The target is a DUF4224 domain-containing protein from Oxalobacteraceae: MGMFLTPEELIDYTGRKLKSKQIEALRKMGVPFRVNACGRPVVTTLAVEGSRQPTPAVEPQWTPKLHG

We start from this antibody Fv, with its heavy (H:) and light (L:) chains each numbered sequentially: VH: EVQLVESGGGLVQPGGSLRLSCAASGFTRKFYYINWVRQAPGKGLEWVGEIMIIGKRSTTHYAESVKGRFTISRDDSKNSLYLQMNSLKTEDTAVYYCARILLNPSLYPDDEDAKSPWGQGTTVTVSS VL: DIVMTQTPLSLSVTPGQPASISCKSSQSLLHNNEFNLLNWVLQKPGQSPQRLIYEASNRDSGVPDRFSGSGSGTDFTLKISRVEAEDVGVYYCMQIRYLRTFGQGTKLEIK

Folding the sequences together gives this model.
Amino acid sequence: MGMFLTPEELIDYTGRKLKSKQIEALRKMGVPFRVNACGRPVVTTLAVEGSRQPTPAVEPQWTPKLHG
Amino acid sequence: EVQLVESGGGLVQPGGSLRLSCAASGFTRKFYYINWVRQAPGKGLEWVGEIMIIGKRSTTHYAESVKGRFTISRDDSKNSLYLQMNSLKTEDTAVYYCARILLNPSLYPDDEDAKSPWGQGTTVTVSS
Amino acid sequence: DIVMTQTPLSLSVTPGQPASISCKSSQSLLHNNEFNLLNWVLQKPGQSPQRLIYEASNRDSGVPDRFSGSGSGTDFTLKISRVEAEDVGVYYCMQIRYLRTFGQGTKLEIK
């Protein structure tokens, strides 16, 4: 298992074969990615796993809270 | 066309073990969010756990009530998922469903990839 | 943990009249400032659950247009413009942003 999704795994994950459509899907899904020199999205396995969170993070107490 | 079918339910004593199966068919891609959901008699739906599958990769998560006792696994050769239930308690008595629950169905252009089937359920009874 | 609160828990409606079910989440379900990760699920008597609404407001295939979902963030509503006999069952909201959590369910009955 590599650190990055393979091209086949990326097709499975995004449901798209075209690189521009894969980029659009990743952006809408909120998944971090980079674009390589060939214009293809590169997605880490950590980015995919991080998009699946078990609970929300607690907001830090050292910053002012918004009152609304 | 896409279908999930549960099996393996039955009667078991407290402290016992049981393995449920979820057979998947009609899926054209290997990206899944397959979930186990249970319903105790006369009660509402309760999420049990999930497996996220991308090709050969998978990640599992569990409800706190079953963590450490239940394990979700996969068998790609049979296109099936298993729920291994150990250290069963009477409160685990329920109908168990497997279901595909996608995050963003609207992002998938193929209707088959966006479908969210539920199985018919399999009954687990944990009783002395 | 995310708490999902449905109101009412039981609803008795004269056929042809509207129905409305509220679902509140203890945390925002708005993902990436674009998608509300909330589903509505119906379980008809003696049947498996089925998805009705995904992403808060999108009707699943085959769901009549008398069903509509709305809301964003923490507050969501399912409306049935004209209740029919086939609509009886238990309606659940389900958050899917942080694993999965069901509301308690709302039982819809015909008067």
């Amino acid at each position: 298992m590599g650190m990055f999704l393979t091209p086949e795994e990326l097709i499975d994950y995004t449901g798209r074969k075209l690189k521009s459509k894969q980029i659009e899907a990743l952006r809408k899904m909120g998944v971090p990615f980079r674009v390589n020199a060939c214009g293809r999205p590169v997605v880490t396995t950590l980015a995919v796993e991080g998009s699946r969170q078990p609970t929300p993070a607690v907001e830090p107490q050292w910053t002012p809270k918004l009152h609304g | 066309e896409v279908q999930l079918v549960e099996s393996g339910g039955g009667l078991v004593q407290p402290g016992g073990s049981l393995r449920l199966s979820c057979a998947a068919s009609g899926f054209t891609r290997k990206f899944y969010y397959i979930n186990w959901v249970r319903q105790a008699p006369g009660k509402g739906l309760e999420w049990v756990g999930e497996i996220m599958i991308i090709g050969k990769r998978s990640t599992t998560h569990y409800a706190e009530s079953v963590k450490g006792r239940f394990t979700i696994s996969r068998d790609d050769s049979k296109n099936s998922l298993y729920l291994q239930m150990n250290s069963l308690k009477t409160e685990d008595t329920a109908v168990y469903y497997c279901a595909r629950i996608l995050l963003n169905p609207s992002l998938y252009p193929d209707d088959e990839d966006a479908k969210s089937p539920w199985g018919q359920g399999t009954t687990v009874t944990v009783s002395s | 943990d995310i708490v999902m609160t449905q109101t009412p828990l039981s609803l008795s409606v004269t056929p042809g009249q509207p129905a409305s079910i509220s679902c509140k989440s203890s945390q925002s379900l708005l993902h990436n400032n674009e998608f509300n990760l909330l589903n509505w699920v119906l379980q008809k008597p003696g049947q498996s659950p089925q998805r009705l609404i995904y992403e808060a407001s999108n009707r699943d295939s085959g769901v009549p247009d008398r069903f509509s979902g709305s809301g964003s963030g923490t507050d969501f509503t399912l409306k049935i413009s004209r209740v029919e006999a086939e609509d009886v069952g238990v309606y659940y909201c389900m958050q899917i942003r942080y694993l999965r959590t069901f509301g308690q369910g709302t039982k819809l009955e015909i008067k």

Every structure and outcome here is a computed prediction, unconfirmed by experiment.

## Mutant 1: H:Y108F and L:L99E

With H:Y108F and L:L99E, predicted binding comes out weaker than for the starting design, our running best. H:Tyr108, in CDR-H3, hydrogen-bonds to the backbone of target Tyr13, while L:Leu99, in CDR-L3, rests against target Pro54. Phenylalanine lacks the hydroxyl, and glutamate brings a charge to a nonpolar contact. Either could hurt, but the mutant cannot be placed reliably on the target.

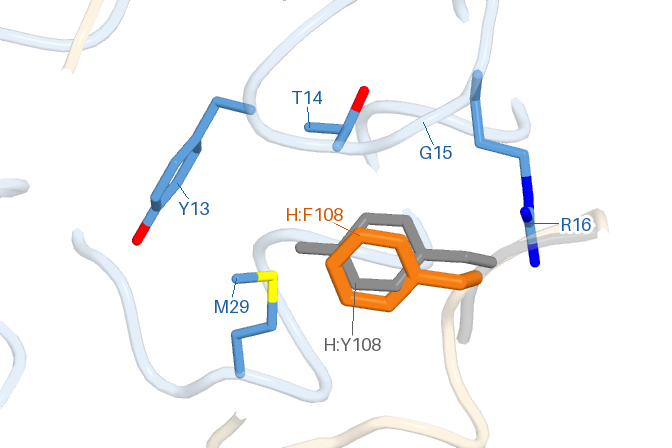
H:Y108F near target Tyr13, Thr14 and Gly15, with the old side chain gray, the new one orange and the target blue. Dashes in these pictures mark polar contacts in a single prediction; the text goes by what most predictions agree on, which may be fewer bonds.

## Mutant 2: H:L107F

The prediction for H:L107F places it below the running best. H:Leu107, in CDR-H3, lies against target Lys28 and Met29. A rigid ring may fit there less well than a branched chain, though the mutant's position is too uncertain to tell.

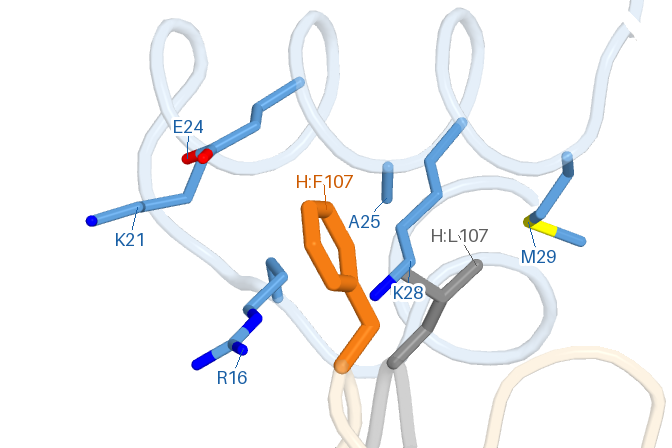
H:L107F with target residues including Ala25, Lys28 and Met29.

## Mutant 3: L:F35Y and L:L99R

Modelled binding by the mutant carrying L:F35Y and L:L99R trails that of the running best. L:Phe35, in CDR-L1, leans on target Lys28 and now gains a hydroxyl, while the leucine beside target Pro54 again becomes charged. Perhaps proline prefers a nonpolar neighbor, but we have no dependable structure and neither mutation is tested alone.

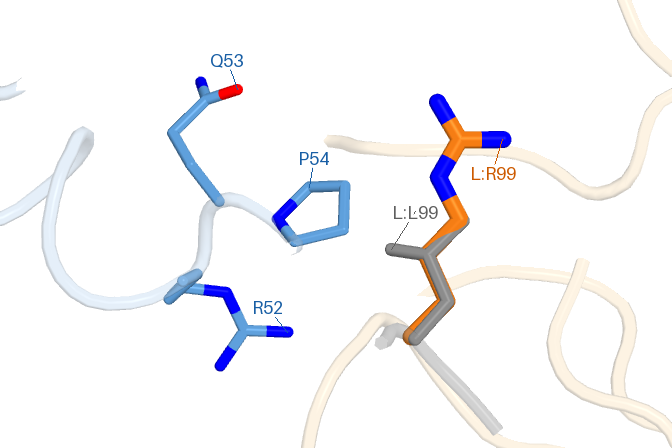
L:L99R with target Arg52, Gln53 and Pro54.

## Mutant 4: L:F35Y and L:Y98S

With L:F35Y and L:Y98S, binding is predicted to be weaker than for the running best. L:Tyr98, in CDR-L3, covers target Thr55 and Pro56, and serine offers far less surface to that loop. The new contacts are uncertain, and L:F35Y, shared with the previous mutant, could also be responsible.

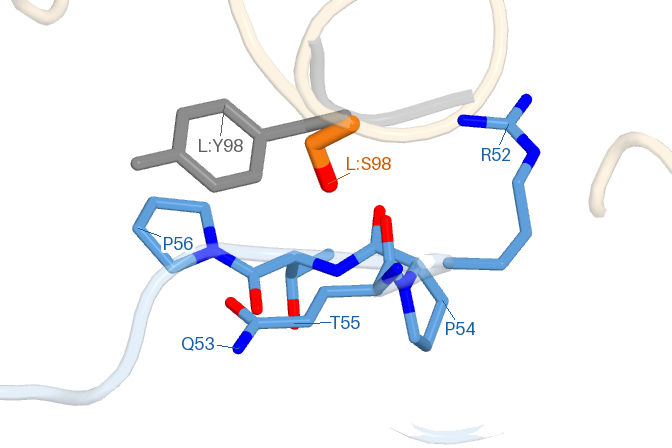
L:Y98S, laid onto the earlier design's pose, with target Arg52 through Pro56.

## Mutant 5: H:E50W

Modelling H:E50W against the target puts it below the running best. H:Glu50, in CDR-H2, forms a salt bridge with target Arg52, which also lies close to the binder's L:Arg100. No clear bound arrangement emerges, but removing the acid plausibly leaves these positive charges repelling each other without compensation.

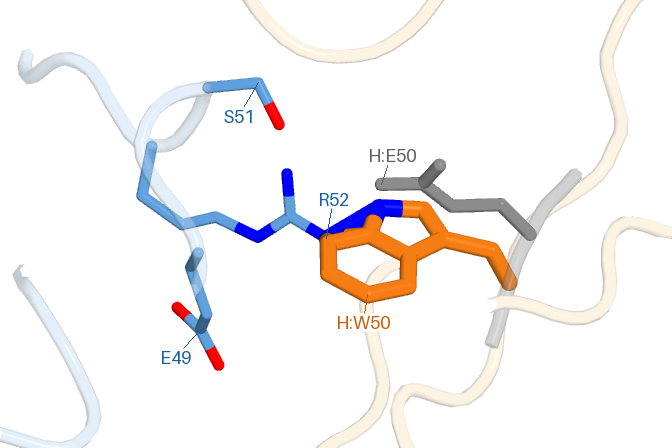
H:E50W with target Glu49, Ser51 and Arg52.

## Mutant 6: H:I54L

Predicted binding by the H:I54L mutant surpasses that of the running best, so we carry this mutation forward. In CDR-H2, isoleucine touches target Glu9 and Tyr13, whereas leucine meets target Leu5, Asp12 and Tyr13. Moving the branch one carbon outward may improve the fit against this helix and the nearby leucine. The gain comes despite lost contacts with target Thr14, Arg16 and Pro54.

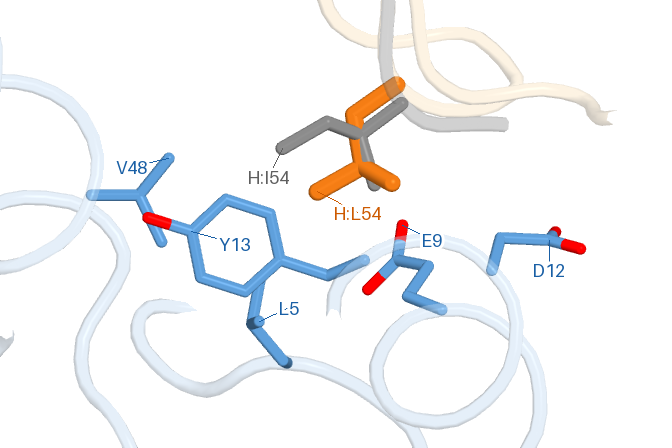
H:I54L with target Leu5, Glu9, Asp12 and Tyr13.

## Mutant 7: H:Y33R and H:R57P

With H:Y33R and H:R57P, computed binding comes out far weaker than for the running best. H:Tyr33, in CDR-H1, lies against target Arg52, where another arginine risks repulsion. H:Arg57, in CDR-H2, forms a salt bridge with target Glu9 and hydrogen-bonds to the target backbone at Gly2 and Phe4, and proline can do neither. Both explanations are plausible, but the mutant has no trustworthy pose to check them against.

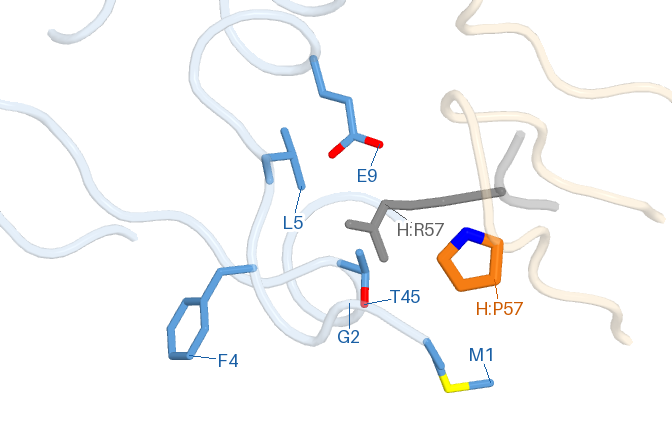
H:R57P with target Gly2, Phe4, Glu9 and Thr45.

## Mutant 8: L:H31I

The prediction for L:H31I places it level with the running best, and it is not kept. In CDR-L1, histidine's hydrogen bond to the backbone of target Met29 gives way to isoleucine packing against that residue. Elsewhere, hydrogen bonds to target Gln53 and Lys28 appear, while contacts with target Thr45 and Thr55 go. These exchanges may roughly cancel.

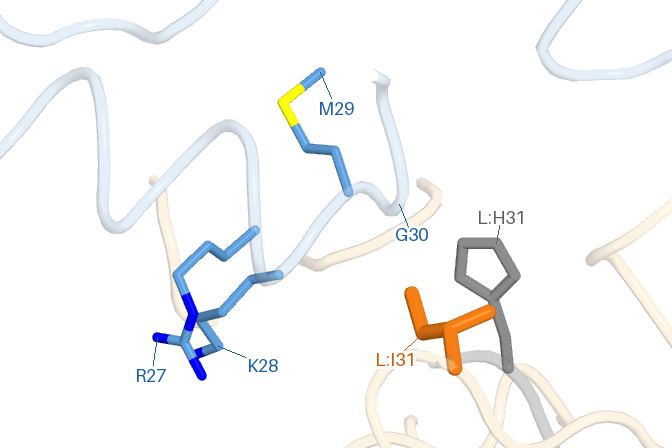
L:H31I with target Arg27 through Gly30.

## Mutant 9: H:Y108W

Modelled binding by the H:Y108W mutant resembles that of the running best, so tyrosine stays. By now H:Tyr108 only grazes target Tyr13, Thr14 and Met29, and tryptophan finds no lasting contact. A larger ring seems to add little at so marginal a position.

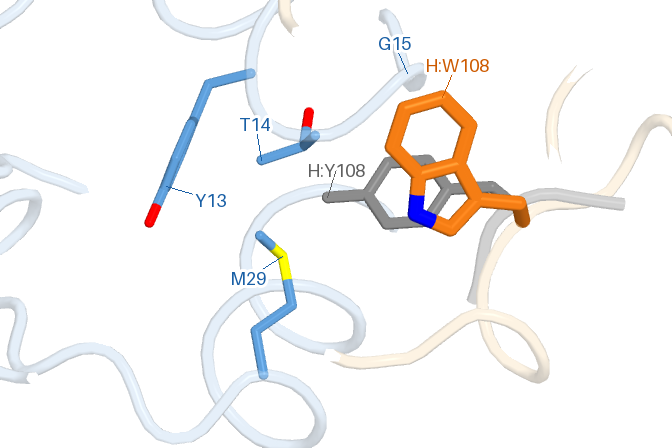
H:Y108W with target Tyr13, Thr14, Gly15 and Met29.

## Mutant 10: H:R29H and H:F31V

With H:R29H and H:F31V, both in CDR-H1, predicted binding is much weaker than for the running best. Arginine and histidine alike only brush target Asp12 and Gly15. H:Phe31, however, sits against target Asp12 and Tyr13, and valine keeps only the aspartate. Losing contact between the aromatic rings is the likelier cause, although the mutations are not separated.

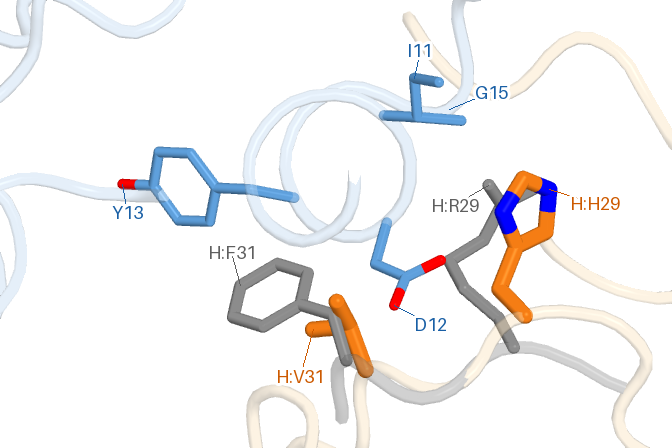
H:R29H and H:F31V with target Asp12, Tyr13 and Gly15.

## Mutant 11: H:R29T and L:L99Y

Modelling H:R29T with L:L99Y puts the pair below the running best. Threonine gives up arginine's faint contact with target Asp12 and Gly15. L:Tyr99 only skims target Arg52 and Gln53, hardly more than leucine does, and its neighbor L:Tyr98 loses target Thr55. Removing a positive charge near the aspartate may matter, as may disturbing CDR-L3.

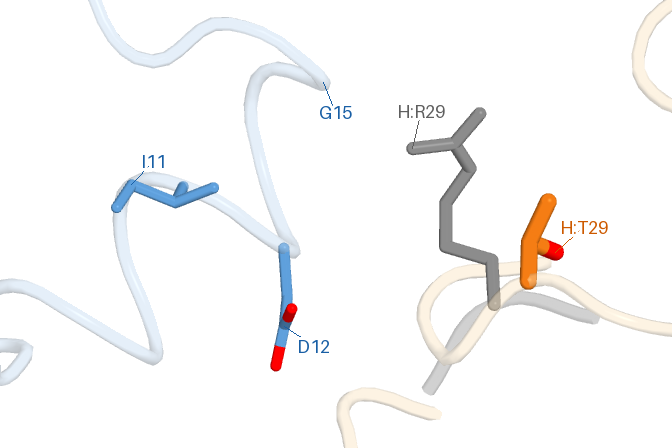
H:R29T with target Ile11, Asp12 and Gly15.

## Mutant 12: H:L54Y and H:R57S

Computed binding by the mutant carrying H:L54Y and H:R57S falls far behind that of the running best. Tyrosine keeps target Leu5 but trades target Asp12 and Tyr13 for Thr45 and Val48. Serine hydrogen-bonds to target Glu9, yet lacks arginine's salt bridge and its reach to the backbone of target Gly2 and Phe4. Both mutants that replace H:Arg57 drop steeply, suggesting an anchor, though each carries another mutation.

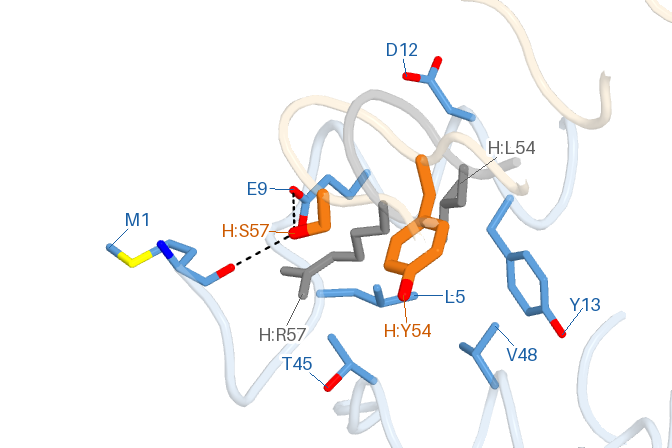
H:L54Y and H:R57S with target Leu5, Glu9, Tyr13, Thr45 and Val48.

## Mutant 13: H:N104F and H:D110N

With H:N104F and H:D110N, predicted binding comes out stronger than for the running best, and both are carried forward. Neither original CDR-H3 residue holds a steady contact. H:Phe104 now settles against target Met29, whose flexible, sulfur-containing side chain suits an aromatic partner, and L:Leu99 regains target Pro54. H:Asn110 stays off the target. The new packing is an appealing explanation, but removing a negative charge could contribute.

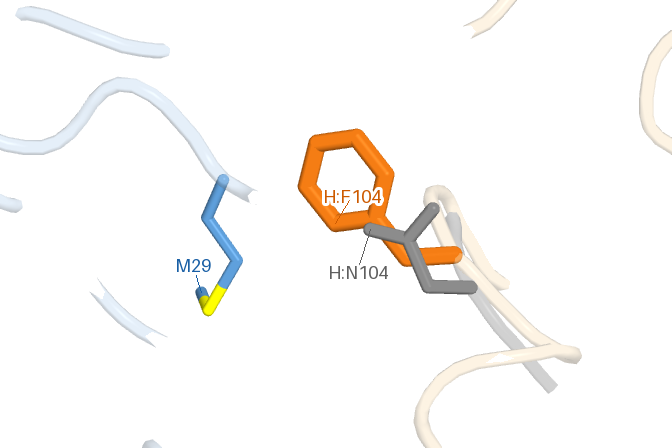
H:N104F with target Met29.

## Mutant 14: H:K30V and H:F31M

The prediction for H:K30V with H:F31M places the pair below the running best. H:Lys30 lies against target Asp12 and hydrogen-bonds to it through its own backbone, while valine scarcely reaches it. Methionine loses the hold of H:Phe31 on target Asp12 and Tyr13. H:Arg29 gains a salt bridge to that aspartate but gives up its hydrogen bonds to the target backbone. Again, losing the ring accompanies a setback, without being isolated as the cause.

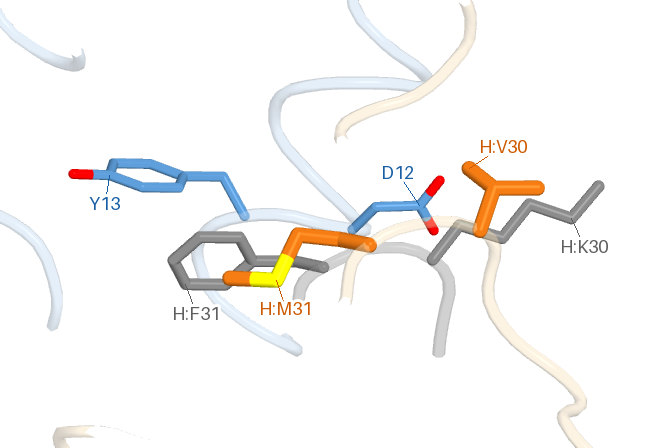
H:K30V and H:F31M with target Asp12 and Tyr13.

## Mutant 15: H:L102V and H:S116D

Modelled binding by the mutant carrying H:L102V and H:S116D exceeds that of the running best, so both are kept. Neither CDR-H3 position touches the target steadily, before or after. Elsewhere, H:Arg29 loses its packing against target Asp12, and the L:Ile96 backbone loses a hydrogen bond to target Arg52. The contacts do not explain this gain, though an effect on loop shape is possible.

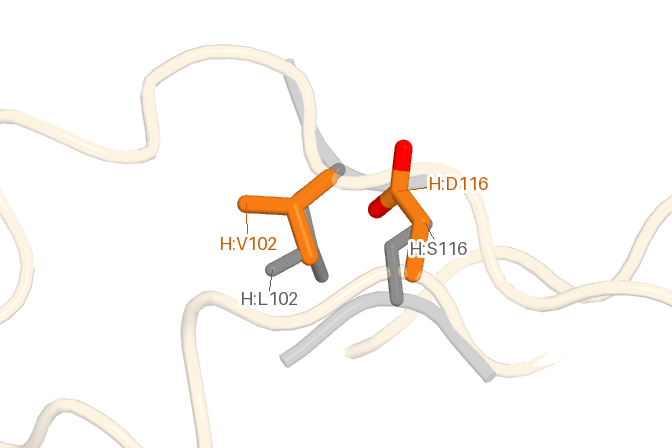
H:L102V and H:S116D, with no target residue near enough to draw.

## Mutant 16: H:E50W and L:R100E

With H:E50W and L:R100E, predicted binding is about equal to that of the running best, which stays unchanged. Tryptophan gives up the salt bridge and lies against target Arg52, while L:Glu100, in CDR-L3, turns a like-charge encounter into a new salt bridge. Recall that H:E50W alone does worse. Together, these results suggest that either chain can supply the acid, although they come from different backgrounds.

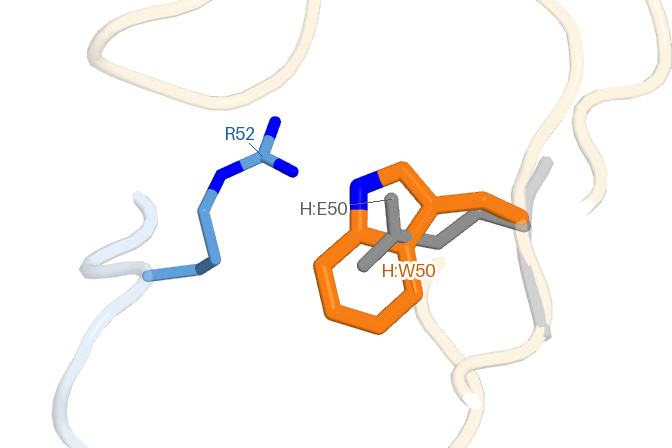
H:E50W with target Arg52.

## What the predictions favor

The overall best is mutant 15, which carries H:I54L, H:L102V, H:N104F, H:D110N and H:S116D and is predicted to bind far better than the start.

Its sequence is: VH: EVQLVESGGGLVQPGGSLRLSCAASGFTRKFYYINWVRQAPGKGLEWVGEIMILGKRSTTHYAESVKGRFTISRDDSKNSLYLQMNSLKTEDTAVYYCARIVLFPSLYPNDEDAKDPWGQGTTVTVSS VL: DIVMTQTPLSLSVTPGQPASISCKSSQSLLHNNEFNLLNWVLQKPGQSPQRLIYEASNRDSGVPDRFSGSGSGTDFTLKISRVEAEDVGVYYCMQIRYLRTFGQGTKLEIK

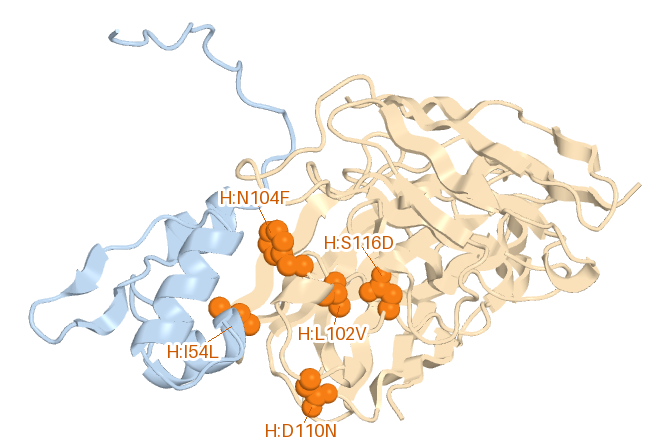
The whole final complex, with the target pale blue, the binder pale orange and side chains that differ from the start as orange spheres.

So what does this target want? Around target Glu9, Asp12 and Tyr13, the predictions favor leucine at H:54, the only gain traced to a single mutation. Paired mutations also point to an aromatic ring at H:31 and arginine at H:57, which reaches both an acid and the target backbone.

At target Lys28 and Met29, they favor nonpolar packing from H:Phe104, H:Leu107 and L:Phe35. Target Arg52 appears to want an acidic partner, at H:50 or L:100, with H:Tyr33 alongside. Target Pro54 and Pro56 are served by L:Leu99 and L:Tyr98.

The predictions discourage leaving target Arg52 without an acid or swapping H:Leu107 for a bulkier ring. Less directly, they argue against shortening H:Arg57, removing the rings of H:Phe31 or L:Tyr98, and placing a charge at L:99. They favor keeping those contacts while refining the fit nearby, including at CDR-H3 positions that do not touch the target.